The binder covers a surface of Sporolactobacillus acetolactate synthase where a helix lies beside the edge of a β-strand. The helix presents mostly small and aliphatic side chains, while the strand offers backbone groups for hydrogen bonding.

The target, possibly a single domain of the enzyme, is: MLRTIVATVSSGSNVLIRMTALMAKSAIRIESLHMQRSNTQENISRISMLVDVENERQTARYVNQLDRLVDVISVADMT

The starting design is a 69-residue minibinder: MSDDDYFTIRVSGTEYFVPVDAPGPDEAAERLAERPIPDLEVRFVVSSESSQAAAIRILARVLERVLAR

Co-folded model of the target and the binder:
């Protein structure tokens, strides 16, 4: 099932590198990723991920893993 | 069995197609390095978990080169 996960992050090279490392280790299918710099908040970016998961439990595990990363301000399933 | 496996990177209206078994997209990395903070969209077209991991490793290399500058 398709879920949309939206993260707000502090802008910087390290958060993207850490997120891609987590994504590469993940057992879930990732369809797309979109990163947009905030026009109104300095050094803030929004990252949207479209993922294909087997169930909502799998989604929650992935969201929790993302939430623990340094420079991730917030993350939620926004489907 | 990685048929037609690739990903795309779109930056400021320009789209690059990257096969998962090829060297990273040097052109995309050079274009991204010209900008202070990219607005980018990545779409994965992969048939397996191993192809996705390969695609993400290439993407990480692109981002690392861009952000090291």
């Amino acid at each position: 099932m398709l879920r949309t996960i939206v993260a707000t992050v502090s802008s910087g090279s390290n958060v993207l590198i850490r997120m891609t490392a987590l994504m590469a280790k993940s057992a879930i299918r990732i369809e797309s990723l979109h990163m947009q710099r905030s026009n109104t908040q300095e050094n803030i970016s929004r990252i949207s991920m479209l993922v294909d998961v087997e169930n909502e439990r799998q989604t929650a595990r992935y969201v929790n893993q993302l939430d623990r990363l340094v420079d991730v301000i917030s993350v939620a399933d926004m489907t | 069995m990685s048929d037609d496996d690739y990903f795309t990177i779109r930056v400021s209206g320009t789209e690059y197609f990257v096969p998962v078994d090829a060297p990273g997209p040097d052109e995309a990395a050079e274009r991204l390095a010209e900008r202070p903070i990219p607005d980018l969209e990545v779409r994965f077209v992969v048939s397996s978990e191993s192809s996705q991991a390969a695609a993400i490793r290439i993407l990480a290399r692109v981002l690392e080169r861009v952000l090291a500058r």

All structures and outcomes here come from computational prediction, not measurement.

In the starting model, the binder's third strand pairs with the target strand, with L40, V42 and F44 making backbone hydrogen bonds to target M35, L33 and E31. The binder's second helix lies along the target helix. Each candidate is made from the best design so far, called the parent, and compared with it. Substitutions are always in the binder.

Candidate 1 makes R43K, F44Y and L59F. In the parent, R43 grazes target E31 and S32, F44 rests on target I30 while pairing with E31, and L59 has no consistent contact. The set is expected to hurt badly, and the binder can no longer be placed with confidence. A new hydroxyl at 44 may be hard to accommodate beside the nonpolar I30, but its effect cannot be separated from the other changes.

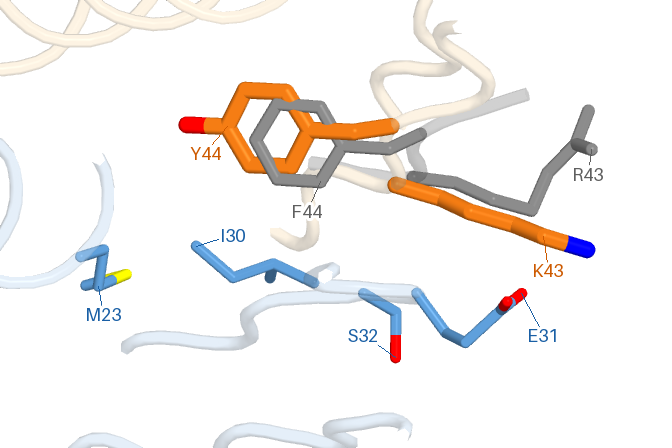
F44Y and R43K near target M23, I30, E31 and S32, with old side chains in gray, new ones in orange and target residues in blue. Here and below, any dashes link polar atoms that lie close in one sampled model; the text goes by what most predictions agree on, which may be fewer bonds.

Candidate 2 changes the pairing strand with E41Q, V42Y and F44V. E41 lightly touches target L33 and H34, V42 pairs with L33, and F44 covers target I30. Together they are expected to hurt severely, leaving no reliable pose. Tyrosine and valine can both make the same backbone bonds as before, so side-chain fit is the likelier problem: too much bulk at 42, too little at 44, or both.

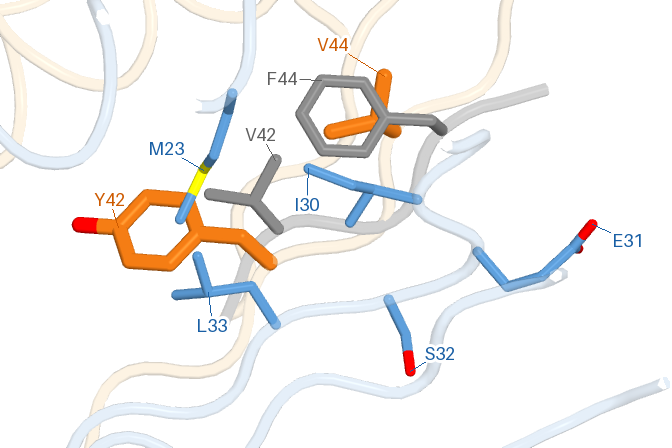
V42Y and F44V beside target M23, I30, E31, S32 and L33.

Candidate 3 combines D39N, I56T and L63S. D39 hydrogen-bonds to target H34, I56 sits against target T20, M23 and A24, and L63 leans on target L16. These substitutions are expected to hurt greatly, and no convincing complex forms. Trading aliphatic side chains for smaller polar ones probably removes much of the nonpolar surface that holds the helices together.

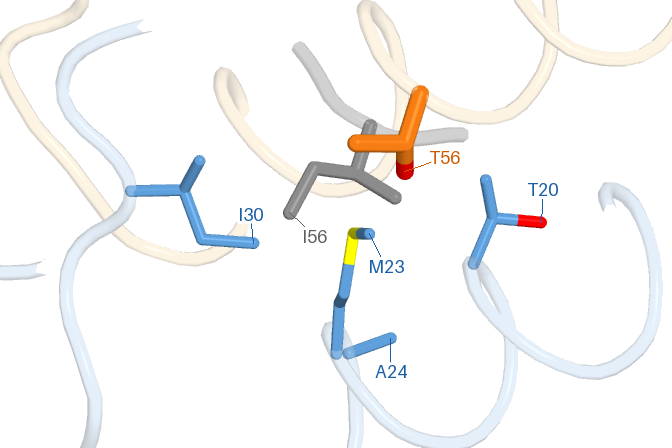
I56T among target T20, M23, A24 and I30.

Candidate 4 introduces E49R, Q52E and I56R. E49 skims target S26 and A27, Q52 hydrogen-bonds to the backbone of target I28 and I30, and I56 occupies the patch around target M23. The combination is expected to hurt by a wide margin, with the binder's position left uncertain. Glutamate lacks the hydrogen-bond donor of glutamine, and arginine brings a charge into a largely nonpolar contact. Either could account for the loss.

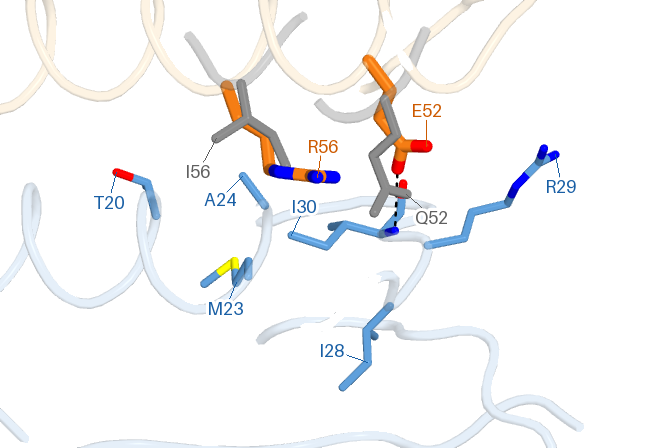
I56R and Q52E with target T20, M23, A24, I28, R29 and I30.

Candidate 5 carries E49Q, L63E and L67F. E49 lies at the fringe near target S26 and A27, and both leucines contact target L16. This is expected to hurt, although a complex is still modelled. Q49 bonds to the backbone of target I28, E63 meets L16 and M35, and F67 lies on M35, Q36 and R37. Binder L59 and A60 gain contacts, while I56 loses target M23. The helix seems to settle differently, perhaps because a carboxylate suits the nonpolar surroundings of 63 poorly.

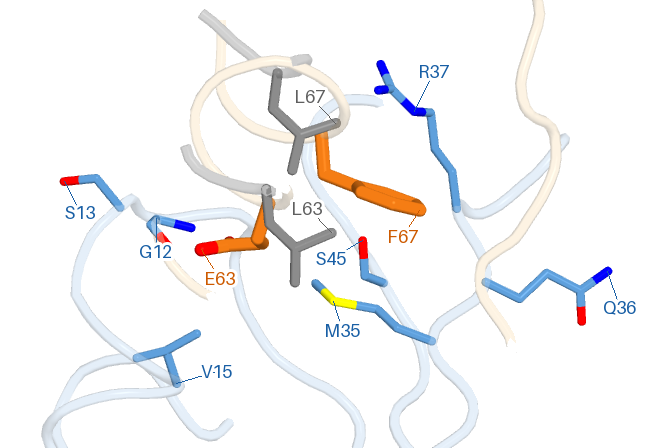
L67F and L63E near target S13, M35, Q36 and R37, with the old binder laid onto the new pose.

Candidate 6 pairs R43N with L67D. R43 has only a glancing contact with target E31 and S32, and L67 touches target L16. The pair is expected neither to help nor to hurt. N43 stays peripheral, D67 rests against target S13, and binder L63 picks up target I17. Position 67 is near the end of its helix, where a charged group can probably remain in water. The parent is kept.

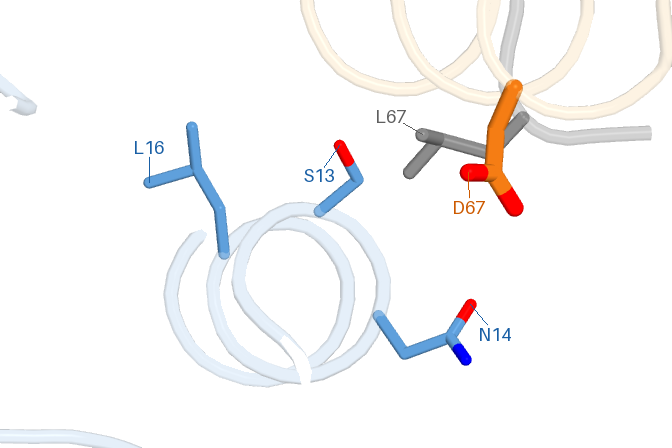
L67D near target S13, N14 and L16.

Candidate 7 makes L40I, I56L and L67K. L40 both pairs with and lies against target M35, I56 covers target T20, M23 and A24, and L67 meets target L16. Little change is expected, and the substitutions are not retained. I40 and L56 keep the old contacts, suggesting that similar aliphatic shapes serve at both sites. K67 hydrogen-bonds to target N14, and binder F44, L59 and L63 gain packing, so added contacts do not by themselves mean a better design.

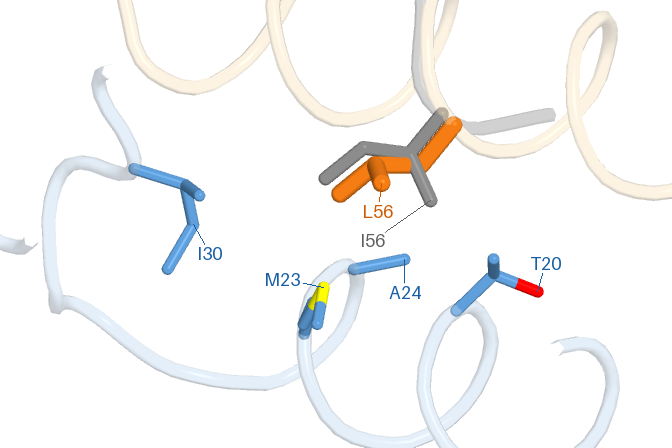
I56L against target T20, M23, A24 and I30.

Candidate 8 brings P38D, E41R and L59F. P38, in the loop before the pairing strand, brushes target M35. E41 brushes target L33 and H34, and L59 has no steady partner. The set is expected to help greatly, and it becomes the parent. D38 forms a backbone hydrogen bond and a salt bridge with target R37, R41 lies against target H34, and F59 reaches target T20.

Proline has no backbone NH and restricts the chain, so replacing it plausibly lets the strand pairing extend, while the larger ring at 59 may fill space between the helices. The credit belongs to the group. Since L59F also appears in candidate 1, the loss there more likely arose from the strand substitutions.

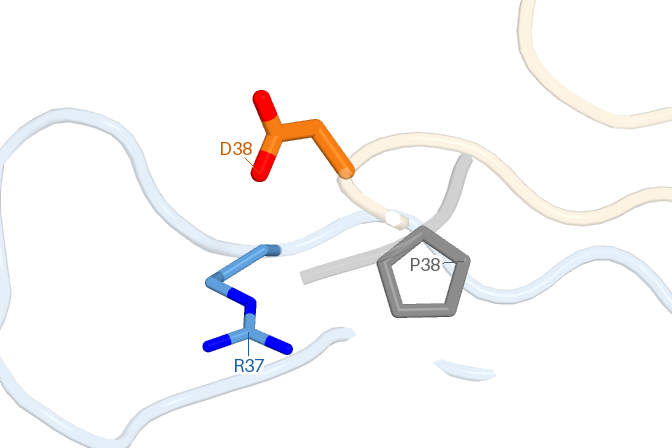
P38D beside target R37, with the old binder laid onto the new pose.

Candidate 9 combines Y6H, A53R and A60R. Y6, on the first strand, makes no regular contact, A53 just reaches target A24, and A60 sits on target T20. These are expected to help, and all are carried forward. H6 stays off the target, R53 still only grazes A24, and R60 lies on target I17. Binder L67 gains target N14, while D39 loses its packing on H34. Arginine's long stem may cover I17 while its charge stays solvated, though the contacts explain the gain only in part.

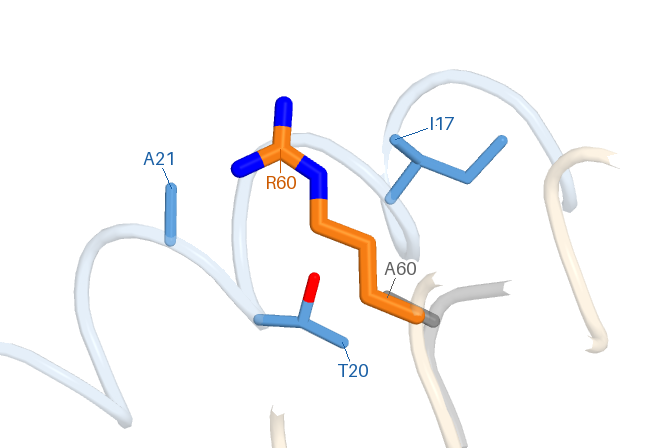
A60R near target I17, T20 and A21.

Candidate 10 makes L40H and V42W, at strand residues that pair with target M35 and L33, respectively. The prediction is that they hurt heavily, and it yields no dependable pose. Alternate residues of a strand point the same way, so both rings would have to fit on one face. They probably crowd it enough to keep the backbones from pairing.

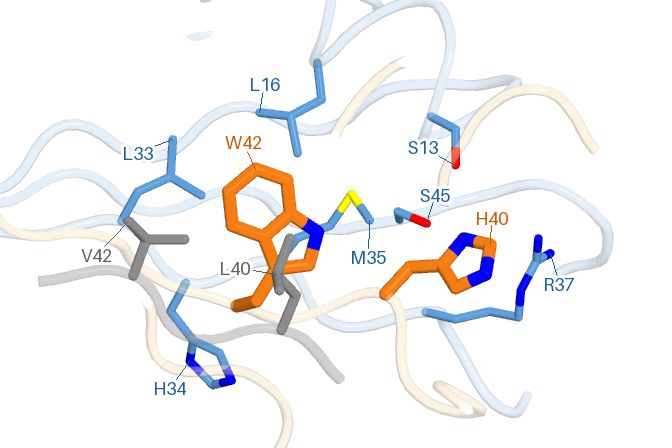
L40H and V42W laid onto the parent's pose, near target L16, L33, H34 and M35.

Candidate 11 introduces D38E, L40Y and L63F. D38 holds target R37 by backbone bond and salt bridge, L40 lies on target M35, and L63 spans target L16 and I17. This set is expected to hurt. The backbone bonds survive, but E38 rests on R37 without the salt bridge, F63 keeps only L16, and binder L67 loses target N14. Y40 still contacts M35. Each new side chain is larger than the old, which may disturb an already close fit.

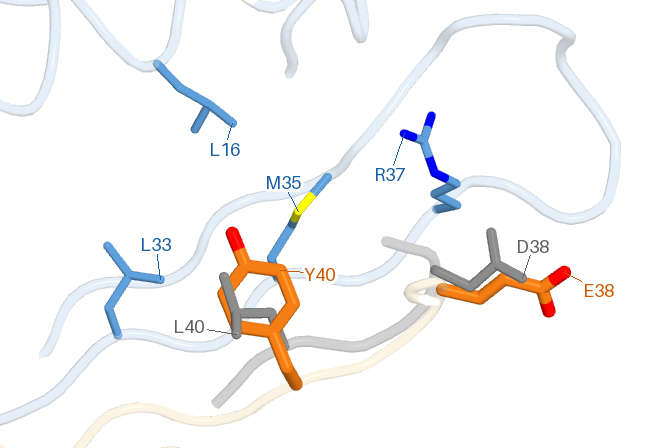
L40Y and D38E with target L16, L33, M35 and R37.

Candidate 12 pairs I37L with R57L. I37 rests on target M35 from the loop, while R57, on the second helix, has no lasting contact. The pair is expected to help and gives the new parent. L37 only skims target S13 and M35, whereas L57 settles against target A24. A wider nonpolar contact around A24 is a plausible reason, but neither substitution is tested alone.

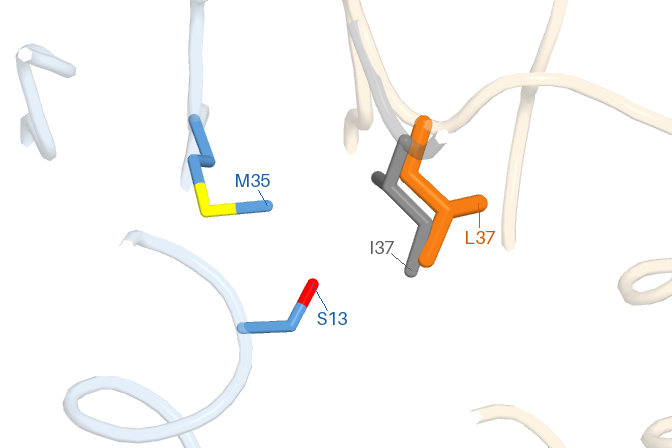
I37L near target S13 and M35.

Candidate 13 carries R43E, E49P and E64I. R43 is at the edge of target E31 and S32, E49 at the edge of S26 and A27, and E64 lies on target I17. They are expected to hurt sharply, and the binder has no well-defined placement. Glutamate at 43 may repel target E31, and proline may distort the start of the second helix. Even residues with little contact could matter in these ways.

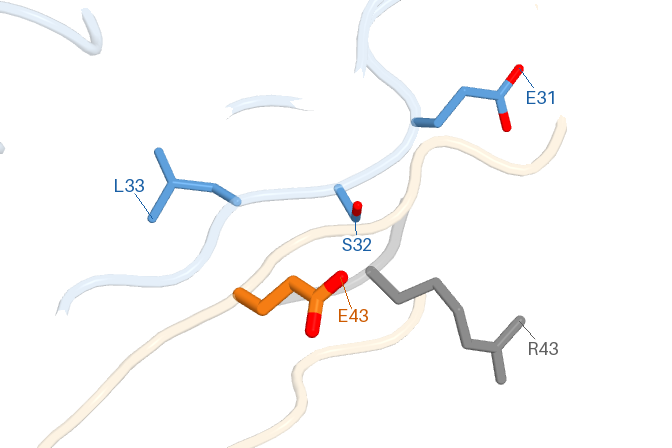
R43E laid onto the parent's pose, beside target E31, S32 and L33.

Candidate 14 makes F7L, E27D and R61E, on the first strand, first helix and second helix. None of the old residues touches the target consistently. No appreciable effect is expected, and the parent stands. The new residues also stay clear of the interface, which probably explains the indifference.

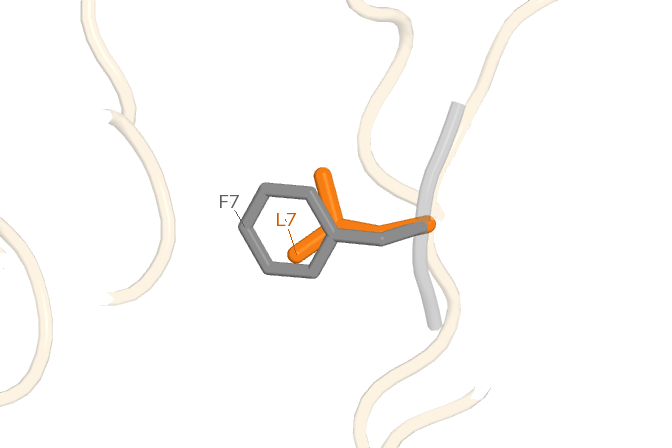
F7L, with no target residue close enough to be drawn.

Candidate 15 combines L40I, E64I and A68N. L40 pairs with target M35, E64 contacts target I17, and A68 has no steady partner. The expected result is about level with the parent, which is retained. I40 and I64 preserve their contacts, while binder R60 trades packing on I17 for hydrogen bonds to its backbone and to target T20. The tolerance of E64I here points toward R43E or E49P as the trouble in candidate 13.

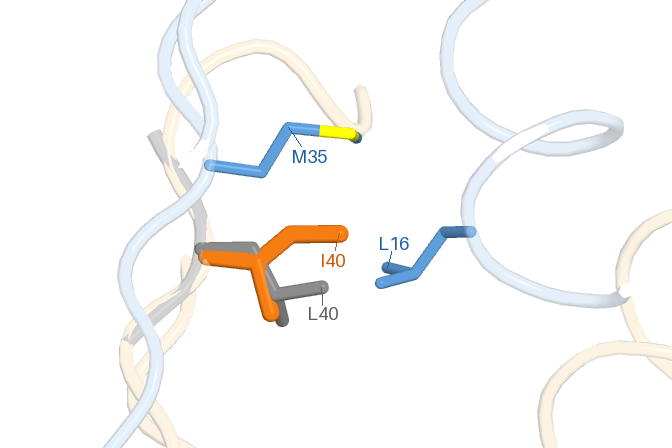
L40I beside target L16 and M35.

Candidate 16 introduces L40Y, V42H and L67Y. L40 and V42 pair with target M35 and L33, and L67 now lies across target S13, N14 and I17. These changes are expected to hurt a great deal, with no trustworthy pose remaining. Candidate 11 keeps its pose with Y40, so suspicion falls more on the other two. V42H fits a pattern, since every candidate with a ring at 42 loses its placement, though always alongside other substitutions.

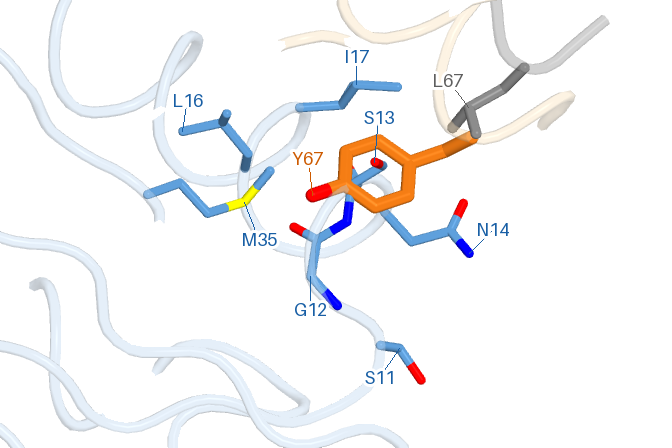
L67Y laid onto the parent's pose, near target S13, N14, L16 and I17.

Candidate 17 brings L37E, D38S and Q52R. L37 grazes target S13 and M35. In this parent, D38 pairs with and rests on target R37, and Q52 bonds to the backbone of target I28 and I30. The set is expected to hurt. E37 gains a hydrogen bond to S13 and R52 a salt bridge to target E31, but the bond to I28 goes, S38 keeps only its backbone pairing, and binder F44 loses target M23. The new polar contacts, which compete with water, apparently do not repay the lost fit.

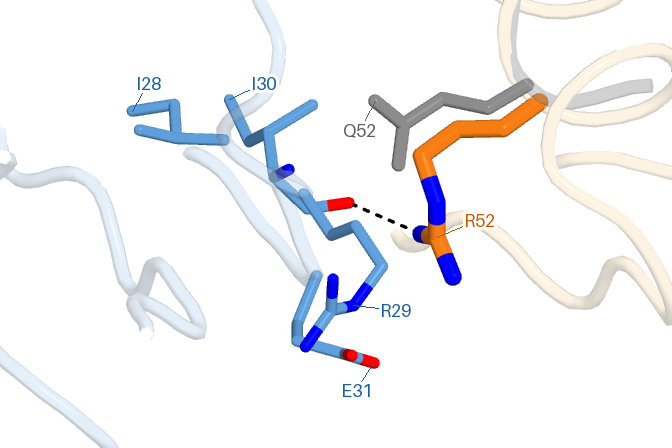
Q52R with target I28, R29, I30 and E31.

Candidate 18 makes D38G, R43N and R53E. D38 engages target R37, R43 skims target E31 and S32, and R53 now lies on target A24 and hydrogen-bonds to its backbone. This is expected to hurt severely, even though a pose remains. G38 keeps the backbone bond but not the packing, E53 keeps the packing but not the hydrogen bond, and binder F59 loses target L16. N43 remains peripheral and is tolerated in candidate 6, so a looser loop at 38 and the missing donor at 53 are the likelier causes.

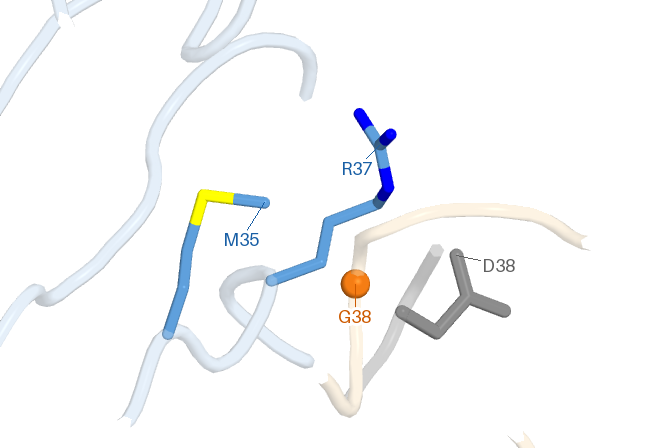
D38G near target M35 and R37.

The best design is candidate 12, which carries Y6H, I37L, P38D, E41R, A53R, R57L, L59F and A60R. Its interface is modelled with confidence and is predicted to be far better than that of the starting design.

Its sequence is: MSDDDHFTIRVSGTEYFVPVDAPGPDEAAERLAERPLDDLRVRFVVSSESSQRAAILIFRRVLERVLAR

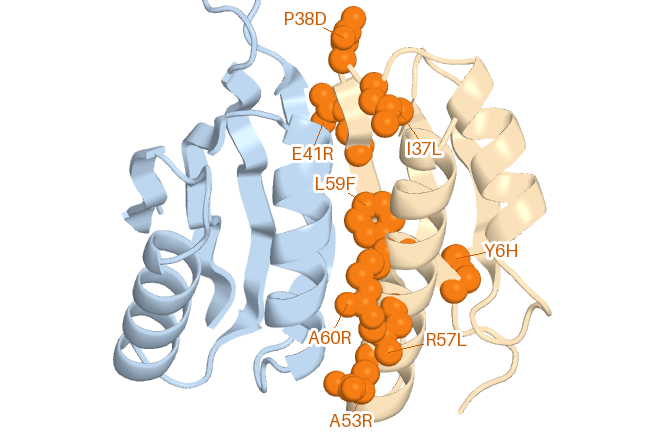
The whole final complex, with the target in pale blue, the binder in pale orange and side chains that differ from the start as orange spheres.

The predictions favor a binder that pairs along the target strand from E31 to R37, through the backbone of binder positions 44, 42, 40 and 38. The preferred side chains are phenylalanine at 44 against target M23 and I30, compact valine at 42, leucine or isoleucine at 40, and aspartate at 38. Between them, binder D39 and R41 engage target H34.

Against the target helix, they favor a nonpolar face: isoleucine or leucine at binder position 56, leucine at 57 and 63, and phenylalanine at 59, together covering target L16, I17, T20, M23 and A24. Around that face, binder Q52 and R53 hydrogen-bond to the target backbone, and R60 lies over I17 and T20. Binder positions 64 and 67 appear more forgiving.

Because substitutions come in groups, the cautions are inferences. The predictions disfavor rings at binder positions 40 and 42, replacing F44 or Q52, polar or charged residues at 56 and 63, glycine or proline at 38, proline at 49, and acidic residues at 43 and 53. They favor preserving the strand pairing and close nonpolar fit over adding polar contacts at their expense.